The nanobody covered a patch of a bacterial YcfA family protein where strands, loops and a stretch of helix meet. All binding effects described here came from predictions based on modelled structures, and none was measured.

Target sequence: MPRRKDDIEQGLRRKGFKQREGDHHYFIYWNLNGEKTAVFTKTSHTPKMRDIPDNLLGLMARQCRLNKADFLNLVDCPLSREEFERRLAQT

Starting nanobody: QVQLQESGGGLVQPGGSLRLSCAASGLTISTYVMGWFRQAPGKEREFVAMIGPDAGGTDYADSVKGRFTISRDNGKNTVYLQMDSLKPEDTAVYYCAATRRIFGGVYGLRSYGSWGQGTQVTVSS

Structure prediction before any mutation:
Amino acid sequence: MPRRKDDIEQGLRRKGFKQREGDHHYFIYWNLNGEKTAVFTKTSHTPKMRDIPDNLLGLMARQCRLNKADFLNLVDCPLSREEFERRLAQT
Amino acid sequence: QVQLQESGGGLVQPGGSLRLSCAASGLTISTYVMGWFRQAPGKEREFVAMIGPDAGGTDYADSVKGRFTISRDNGKNTVYLQMDSLKPEDTAVYYCAATRRIFGGVYGLRSYGSWGQGTQVTVSS
Repeated sequence: MPRRKDDIEQGLRRKGFKQREGDHHYFIYWNLNGEKTAVFTKTSHTPKMRDIPDNLLGLMARQCRLNKADFLNLVDCPLSREEFERRLAQT
Repeated sequence: QVQLQESGGGLVQPGGSLRLSCAASGLTISTYVMGWFRQAPGKEREFVAMIGPDAGGTDYADSVKGRFTISRDNGKNTVYLQMDSLKPEDTAVYYCAATRRIFGGVYGLRSYGSWGQGTQVTVSS
């Protein structure tokens, strides 16, 4: 199911991702120690794309080392930053 | 048993190019964050470039962005740093580093547990 790009981006920012501009909107995860990590994902610059299609949500999830359900839980709030980092430490 | 061996350093004129190689043994580079760092005389070791594991992306220090390219050849278990448009300020010993800690601070030194011995790059007329 597609999701609104703005909602996904806001969720990422809420969960410790900082936005950086390039050929895409890049979201780089900064861990709970305030350190910039190797975990990042991106969204399109294209203003016409208001929704992120399901296949791209899957790609974003893999870039964050999550399955899609856990990625959506991260951006939709139920999965905390602490739990996200715990799962990253186990991989 | 982990070993990282850099090669490809040398003397080059400003505007020139070099390709550094980092051959790894005792680890499989595709599962690691691989990084390049450099240390100029009298300065602290600083981040240059990193490449994440699997389909992970790349990132660069602002001072080299657009000029340097990190890549990997998983079949040769080797990471490369292509350095173009070299400047005298790029003169340094270049170090390859590896970590599995993708969620640690990979832009600073402390997350990297494996290091090469370095290769000298000198950019001078």

Numbering is sequential along each chain and follows no antibody scheme. Swapped residues always belonged to the binder, and the residues they touched to the target. Each variant was built from and compared with the baseline, the best design up to that point.

## Variant 1: positions 59 and 103

The first swaps were Asp59 to Asn in CDR2 and Phe103 to Tyr in CDR3. Asp59 had formed salt bridges with target Arg20 and Lys36, while Phe103 lay against Leu88 and Ala89, its backbone hydrogen-bonded to Asn31. Predicted binding was essentially unchanged, and the baseline stayed. Tyr103 kept those contacts, but Asn59 only grazed Ile28 and Lys36, suggesting that the salt bridges were dispensable.

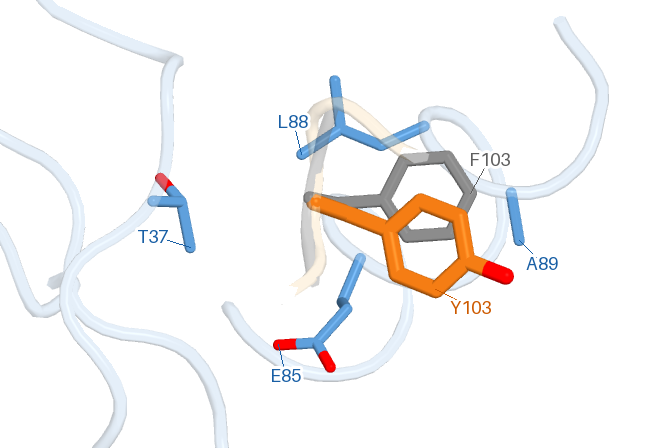
Phe103 to Tyr beside Glu85, Leu88 and Ala89, with the old side chain gray, the new one orange and target residues blue. Each close-up shows one of several predicted models, with close polar atoms joined by dashes; a bond that most other predictions lack is treated as absent in the text.

## Variant 2: position 106

CDR3 Val106 to Ile altered a residue that rested on target Thr37 and Ala38 and shared a backbone hydrogen bond with Lys36. The swap was computed to be favorable and entered the baseline. Ile106 kept these contacts and also packed against Lys36. That extra nonpolar contact probably outweighed the loss of the Met50 contact with target Ala38 and the Asp59 bridge to target Arg20.

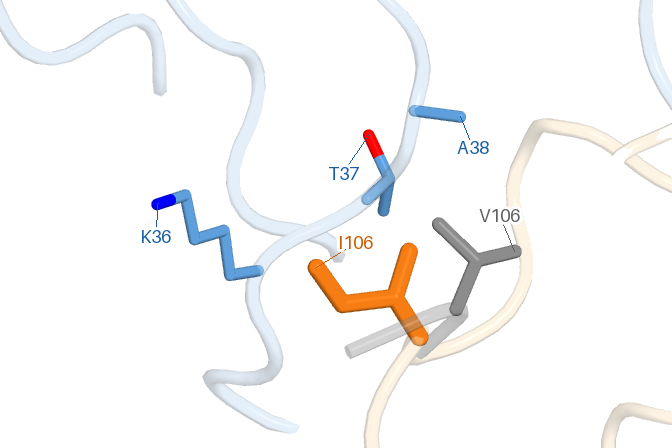
Val106 to Ile beside target Lys36, Thr37 and Ala38.

## Variant 3: positions 102 and 103

Ile102 to Val accompanied Phe103 to Lys. Ile102, in CDR3, had packed against target Val39 and Arg65 and bonded to the Ala38 backbone, while Phe103 covered Leu88 and Ala89. Predicted binding was sharply reduced, and no reliable pose emerged. Both swaps may have weakened nonpolar packing.

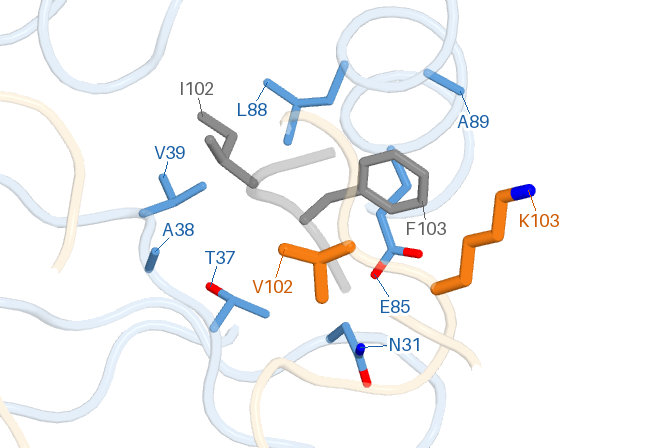
Ile102 to Val and Phe103 to Lys, overlaid on the baseline pose near target Val39 and Leu88.

## Variant 4: positions 102 and 103 again

The same residues, with the same contacts, underwent Ile102 to Pro and Phe103 to Arg. This pair was computed to be highly unfavorable, leaving the binder's placement uncertain. Proline restricts the backbone and cannot donate a hydrogen bond, and arginine may have suited the helix surface poorly.

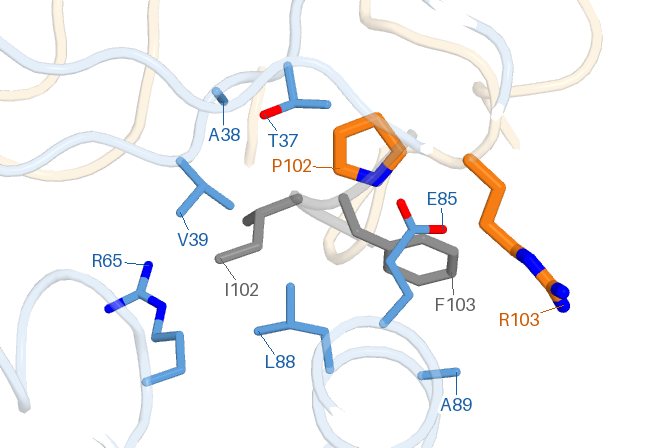
Ile102 to Pro and Phe103 to Arg, overlaid on the baseline pose near target Val39, Arg65 and Leu88.

## Variant 5: positions 105 and 106

In CDR3, Gly105 to Lys was paired with Ile106 to Val. Gly105 had skimmed target Asn31, Glu35 and Lys36, and Ile106 had covered Lys36 through Ala38. Predicted binding was greatly reduced, with no dependable pose. Since valine merely restored the starting residue, Lys105 was the likely cause, perhaps through crowding.

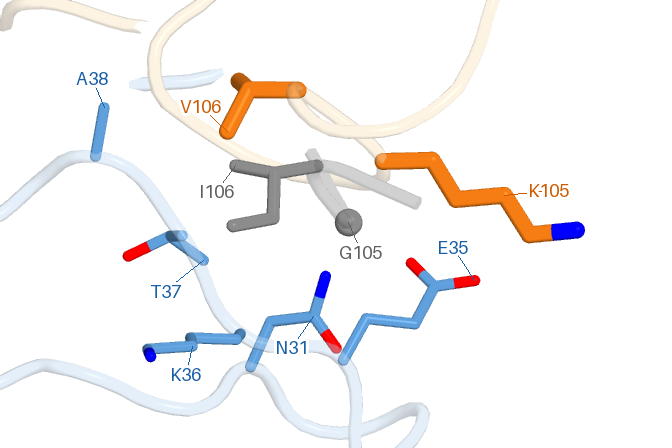
Gly105 to Lys and Ile106 to Val near target Asn31, Glu35 and Lys36.

## Variant 6: positions 57 and 103

Gly57 to Phe in CDR2 came with Phe103 to Glu. Gly57 had lacked any lasting contact, whereas Phe103 met target Leu88 and Ala89. Predicted binding was greatly improved, and both swaps joined the baseline.

Phe57 packed against target Ile28, Lys36, Ala38 and Phe40, a largely nonpolar surface well suited to an aromatic ring. Glu103 kept the old contacts and added Glu85, while binder Ile102 reached Leu88. Filling the space at 57 was a plausible explanation, but neither swap was tested alone.

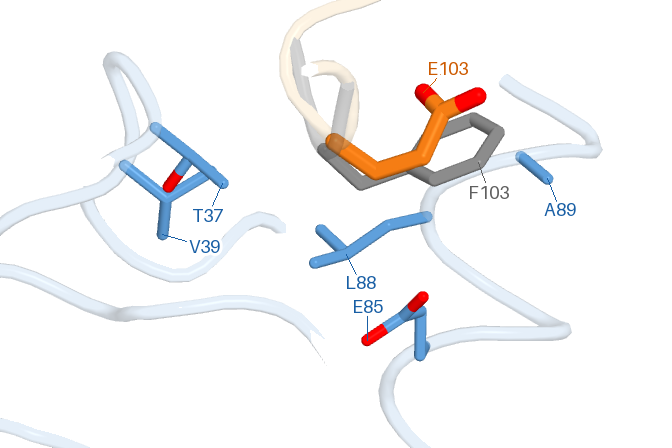
Phe103 to Glu beside target Glu85, Leu88 and Ala89.

## Variant 7: positions 57 and 102

Phe57 to Gln and Ile102 to Gly replaced the ring on the target's Ile28 and Phe40 patch and the side chain against Val39, Arg65 and Leu88. The combination was computed to be very unfavorable and yielded no trustworthy pose, presumably because hydrophobic packing was removed at both sites.

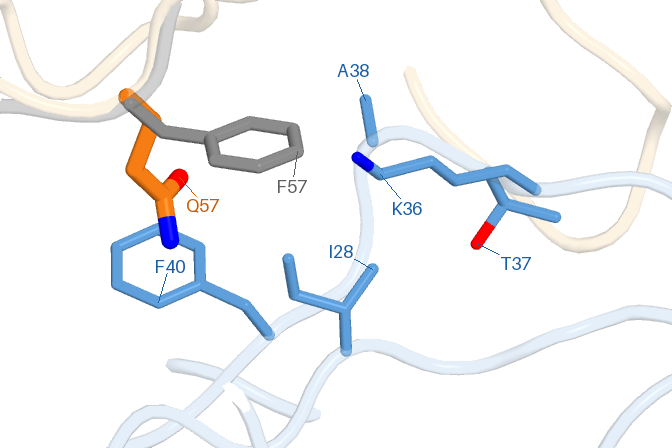
Phe57 to Gln, overlaid on the baseline pose near target Ile28, Ala38 and Phe40.

## Variant 8: positions 59 and 105

Asp59 to His was combined with Gly105 to Arg. The aspartate had bridged to target Lys36, and the glycine had brushed Asn31, Glu35 and Lys36. Predicted binding was severely reduced, and no pose could be assigned with confidence. Crowding at 105 again seemed possible, though His59 may have contributed.

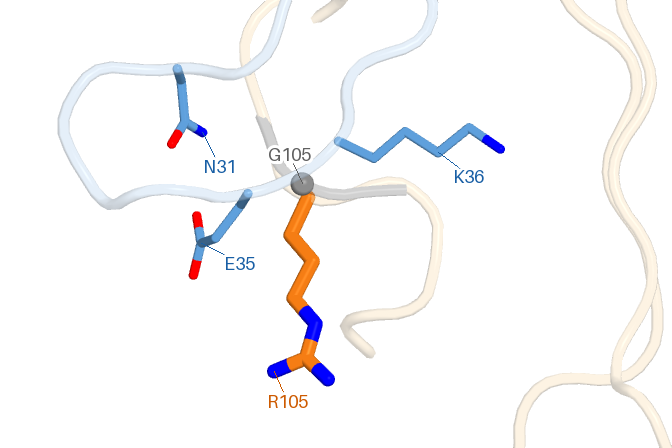
Gly105 to Arg near target Asn31, Glu35 and Lys36.

## Variant 9: positions 103 and 106

Glu103 to Asn and Ile106 to Leu changed residues lying on target Glu85, Leu88 and Ala89 and on Lys36 through Ala38, respectively. Together they were computed to be strongly unfavorable. Leu106 preserved its contacts, but the shorter Asn103 packed only against Leu88. Binder Val33 and Ile102 also lost hold of Ala38 and Leu88, respectively, suggesting a looser fit.

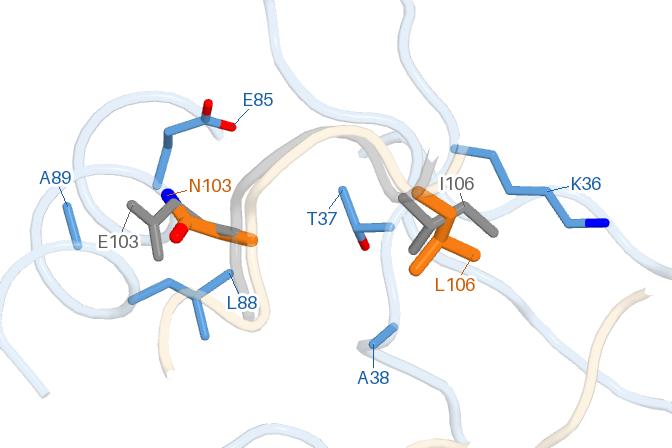
Glu103 to Asn and Ile106 to Leu near target Lys36, Ala38 and Leu88.

## Variant 10: positions 50 and 107

Met50 to Trp in CDR2 accompanied Tyr107 to Trp in CDR3. Met50 had scarcely reached target Ala38, and Tyr107 had leaned on Lys36. Predicted binding was much reduced. The tryptophans packed against those same partners, and binder Arg110 gained a salt bridge to Glu35. However, binder Val33 and Phe57 lost Ala38, and Ile102 lost Leu88, so the larger rings may have displaced their neighbors.

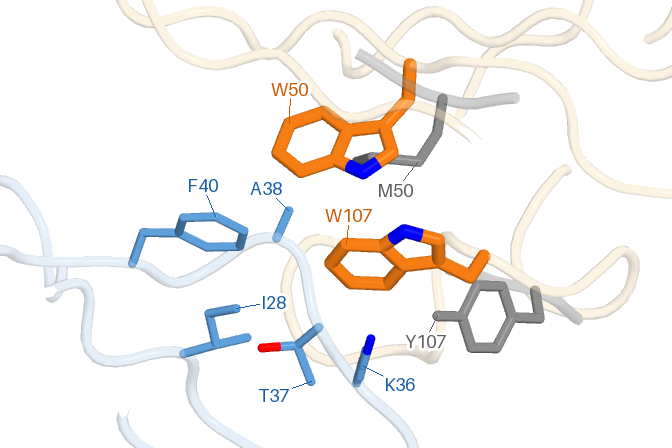
Met50 to Trp and Tyr107 to Trp near target Lys36 and Ala38.

## Variant 11: positions 59 and 106

Asp59 to Arg and Ile106 to Leu both affected partners of target Lys36, the former through a salt bridge and the latter through packing and a backbone bond. The pair was computed to be highly unfavorable, without a credible pose. Leu106 had allowed a pose in variant 9, which cast suspicion on repulsion between Arg59 and target Arg20 and Lys36.

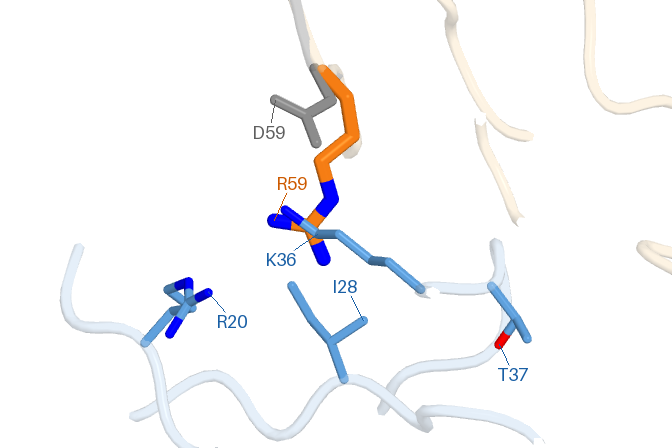
Asp59 to Arg, overlaid on the baseline pose near target Arg20 and Lys36.

## Variant 12: positions 102 and 106

Ile102 to Leu and Ile106 to Leu shifted the branching of side chains that touched target Val39, Arg65 and Leu88, and Lys36 through Ala38, respectively. Predicted binding was reduced. Leu106 retained its partners, but Leu102 kept only Arg65, hinting that shape mattered as well as hydrophobicity.

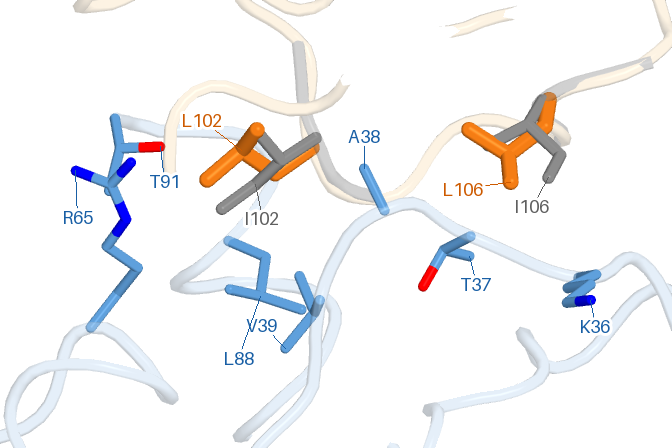
Ile102 to Leu and Ile106 to Leu near target Ala38, Val39 and Arg65.

## Variant 13: positions 103 and 107

Glu103 to Asp shortened the residue on the target's Glu85, Leu88 and Ala89, and Tyr107 to Gly removed the ring against Lys36. These swaps were computed to be unfavorable. Asp103 no longer reached Glu85, and Gly107 held no lasting contact. Binder residues 57 to 59 gained interactions with target Arg20, apparently too little to compensate.

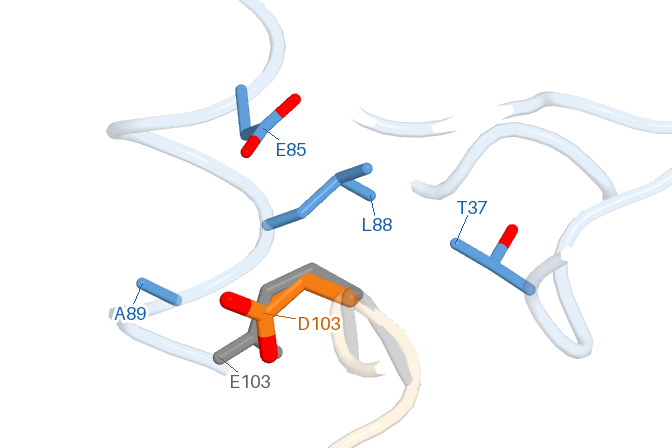
Glu103 to Asp beside target Glu85, Leu88 and Ala89.

## Variant 14: positions 103 and 104

Glu103 to Met came with Gly104 to Gln in CDR3. Glu103 had lain along the target helix, while Gly104 lightly touched Asn31 and Lys36 through Ala38. Predicted binding was about the same, so neither swap was kept. Met103 packed against Tyr29, Val39, Phe84, Glu85 and Leu88, and Gln104 remained peripheral. Binder Thr58 gained a bond to Arg20, while Ile102 lost Leu88. A negative charge at 103 thus seemed unnecessary.

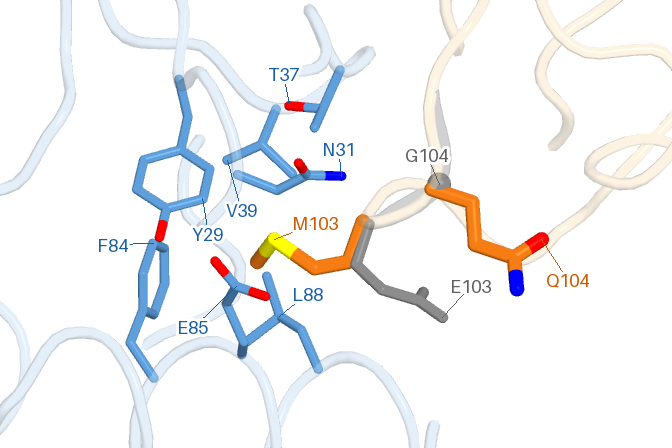
Glu103 to Met and Gly104 to Gln near target Tyr29, Val39, Phe84 and Leu88.

## Variant 15: positions 55 and 104

Ala55 to Asp in CDR2 was paired with Gly104 to Met. Ala55 had made no steady contact, and Gly104 only glancing ones with target Asn31 and Lys36 through Ala38. Predicted binding was improved, and both swaps were carried forward. Asp55 just reached Phe40, Met104 grazed Asn31, Lys36 and Thr37, and binder Ile102 lost Leu88. These contacts did not explain the gain.

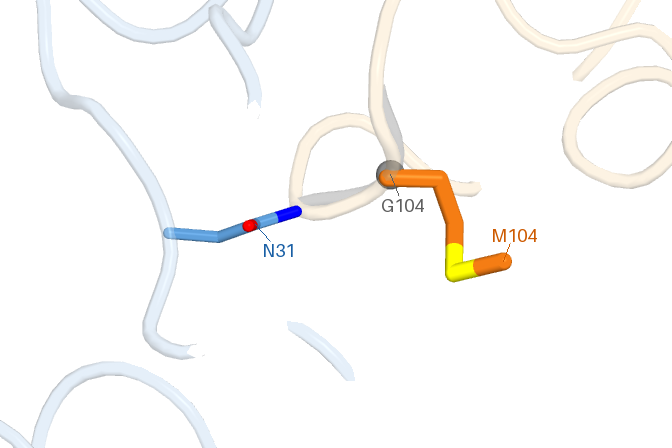
Gly104 to Met beside target Asn31.

## Variant 16: positions 58 and 105

Thr58 to Leu in CDR2 accompanied Gly105 to Thr. The backbone of Thr58 had bonded to target Arg20, and Gly105 had sat close to Asn31, Glu35 and Lys36. The result was computed to be very unfavorable. Leu58 kept the bond, and Thr105 pressed against Glu35. A branched side chain may have strained the loop at 105, although Leu58 could not be excluded.

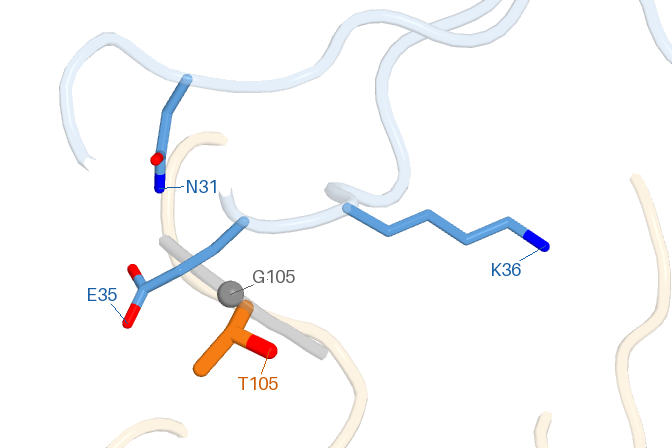
Gly105 to Thr near target Asn31, Glu35 and Lys36.

## Variant 17: positions 109 and 113

Leu109 to Pro and Gly113 to Asp altered CDR3 residues with no persistent target contact. Predicted binding was effectively unchanged, and the baseline stood. Both replacements also stayed clear of the target, which probably explained the indifference.

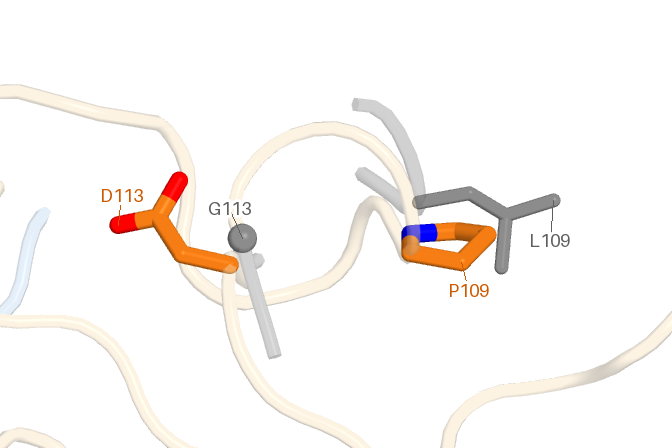
Leu109 to Pro and Gly113 to Asp, with no target residue close enough to be drawn.

## Variant 18: positions 33 and 106

Val33 to Met in CDR1 was combined with Ile106 to Thr. Val33 had grazed target Ala38, and Ile106 had covered Lys36 through Ala38. Predicted binding was reduced. Met33 packed against Ala38, Thr106 added a hydrogen bond to the Lys36 backbone, and binder Asp54 bridged to Arg65. Yet both Thr106 and binder Tyr107 ceased packing against Lys36, a loss that may have outweighed those gains.

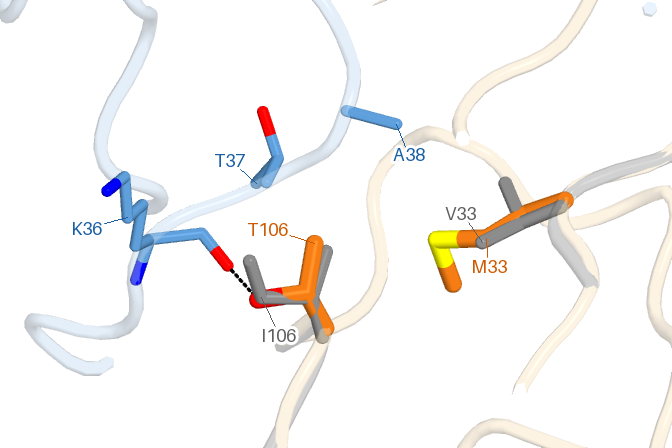
Val33 to Met and Ile106 to Thr near target Lys36, Thr37 and Ala38.

## The resulting design

Variant 15 was the best overall, carrying Ala55 to Asp, Gly57 to Phe, Phe103 to Glu, Gly104 to Met and Val106 to Ile. Its predicted binding was greatly improved over the start, and its interface was modelled with confidence.

Final nanobody: QVQLQESGGGLVQPGGSLRLSCAASGLTISTYVMGWFRQAPGKEREFVAMIGPDDGFTDYADSVKGRFTISRDNGKNTVYLQMDSLKPEDTAVYYCAATRRIEMGIYGLRSYGSWGQGTQVTVSS

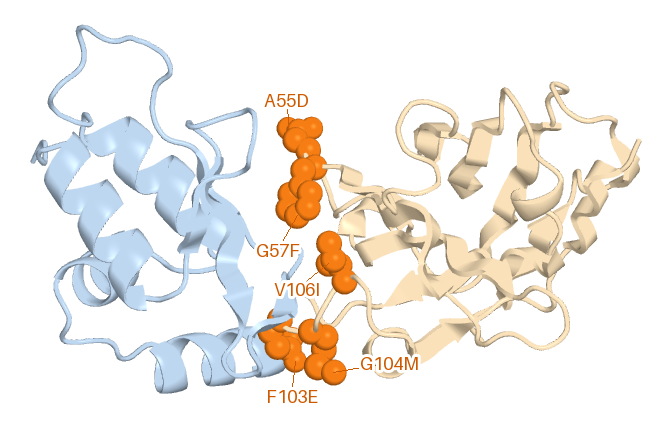
The final complex, with the target pale blue, the binder pale orange and side chains differing from the start as orange spheres.

The predictions favored a binder that surrounded target Lys36 through Phe40 with well-fitted nonpolar side chains: phenylalanine at 57 over Ile28 and Phe40, isoleucine at 102 against Val39 and Arg65, and isoleucine at 106 with tyrosine at 107 against Lys36. Position 103 suited a side chain long enough to lie along the helix at Leu88, whether glutamate, methionine or an aromatic. Backbone hydrogen bonds from binder 58, 103 and 106 to target Arg20, Asn31 and Lys36 completed the interface, along with an apparently optional salt bridge from Asp59.

Because most swaps came in pairs, the cautions were less certain. The predictions argued against replacing Gly105 or Ile102, placing positive charge at 59 or 103, shortening 103, using leucine or threonine at 106, and introducing tryptophans at 50 and 107 together.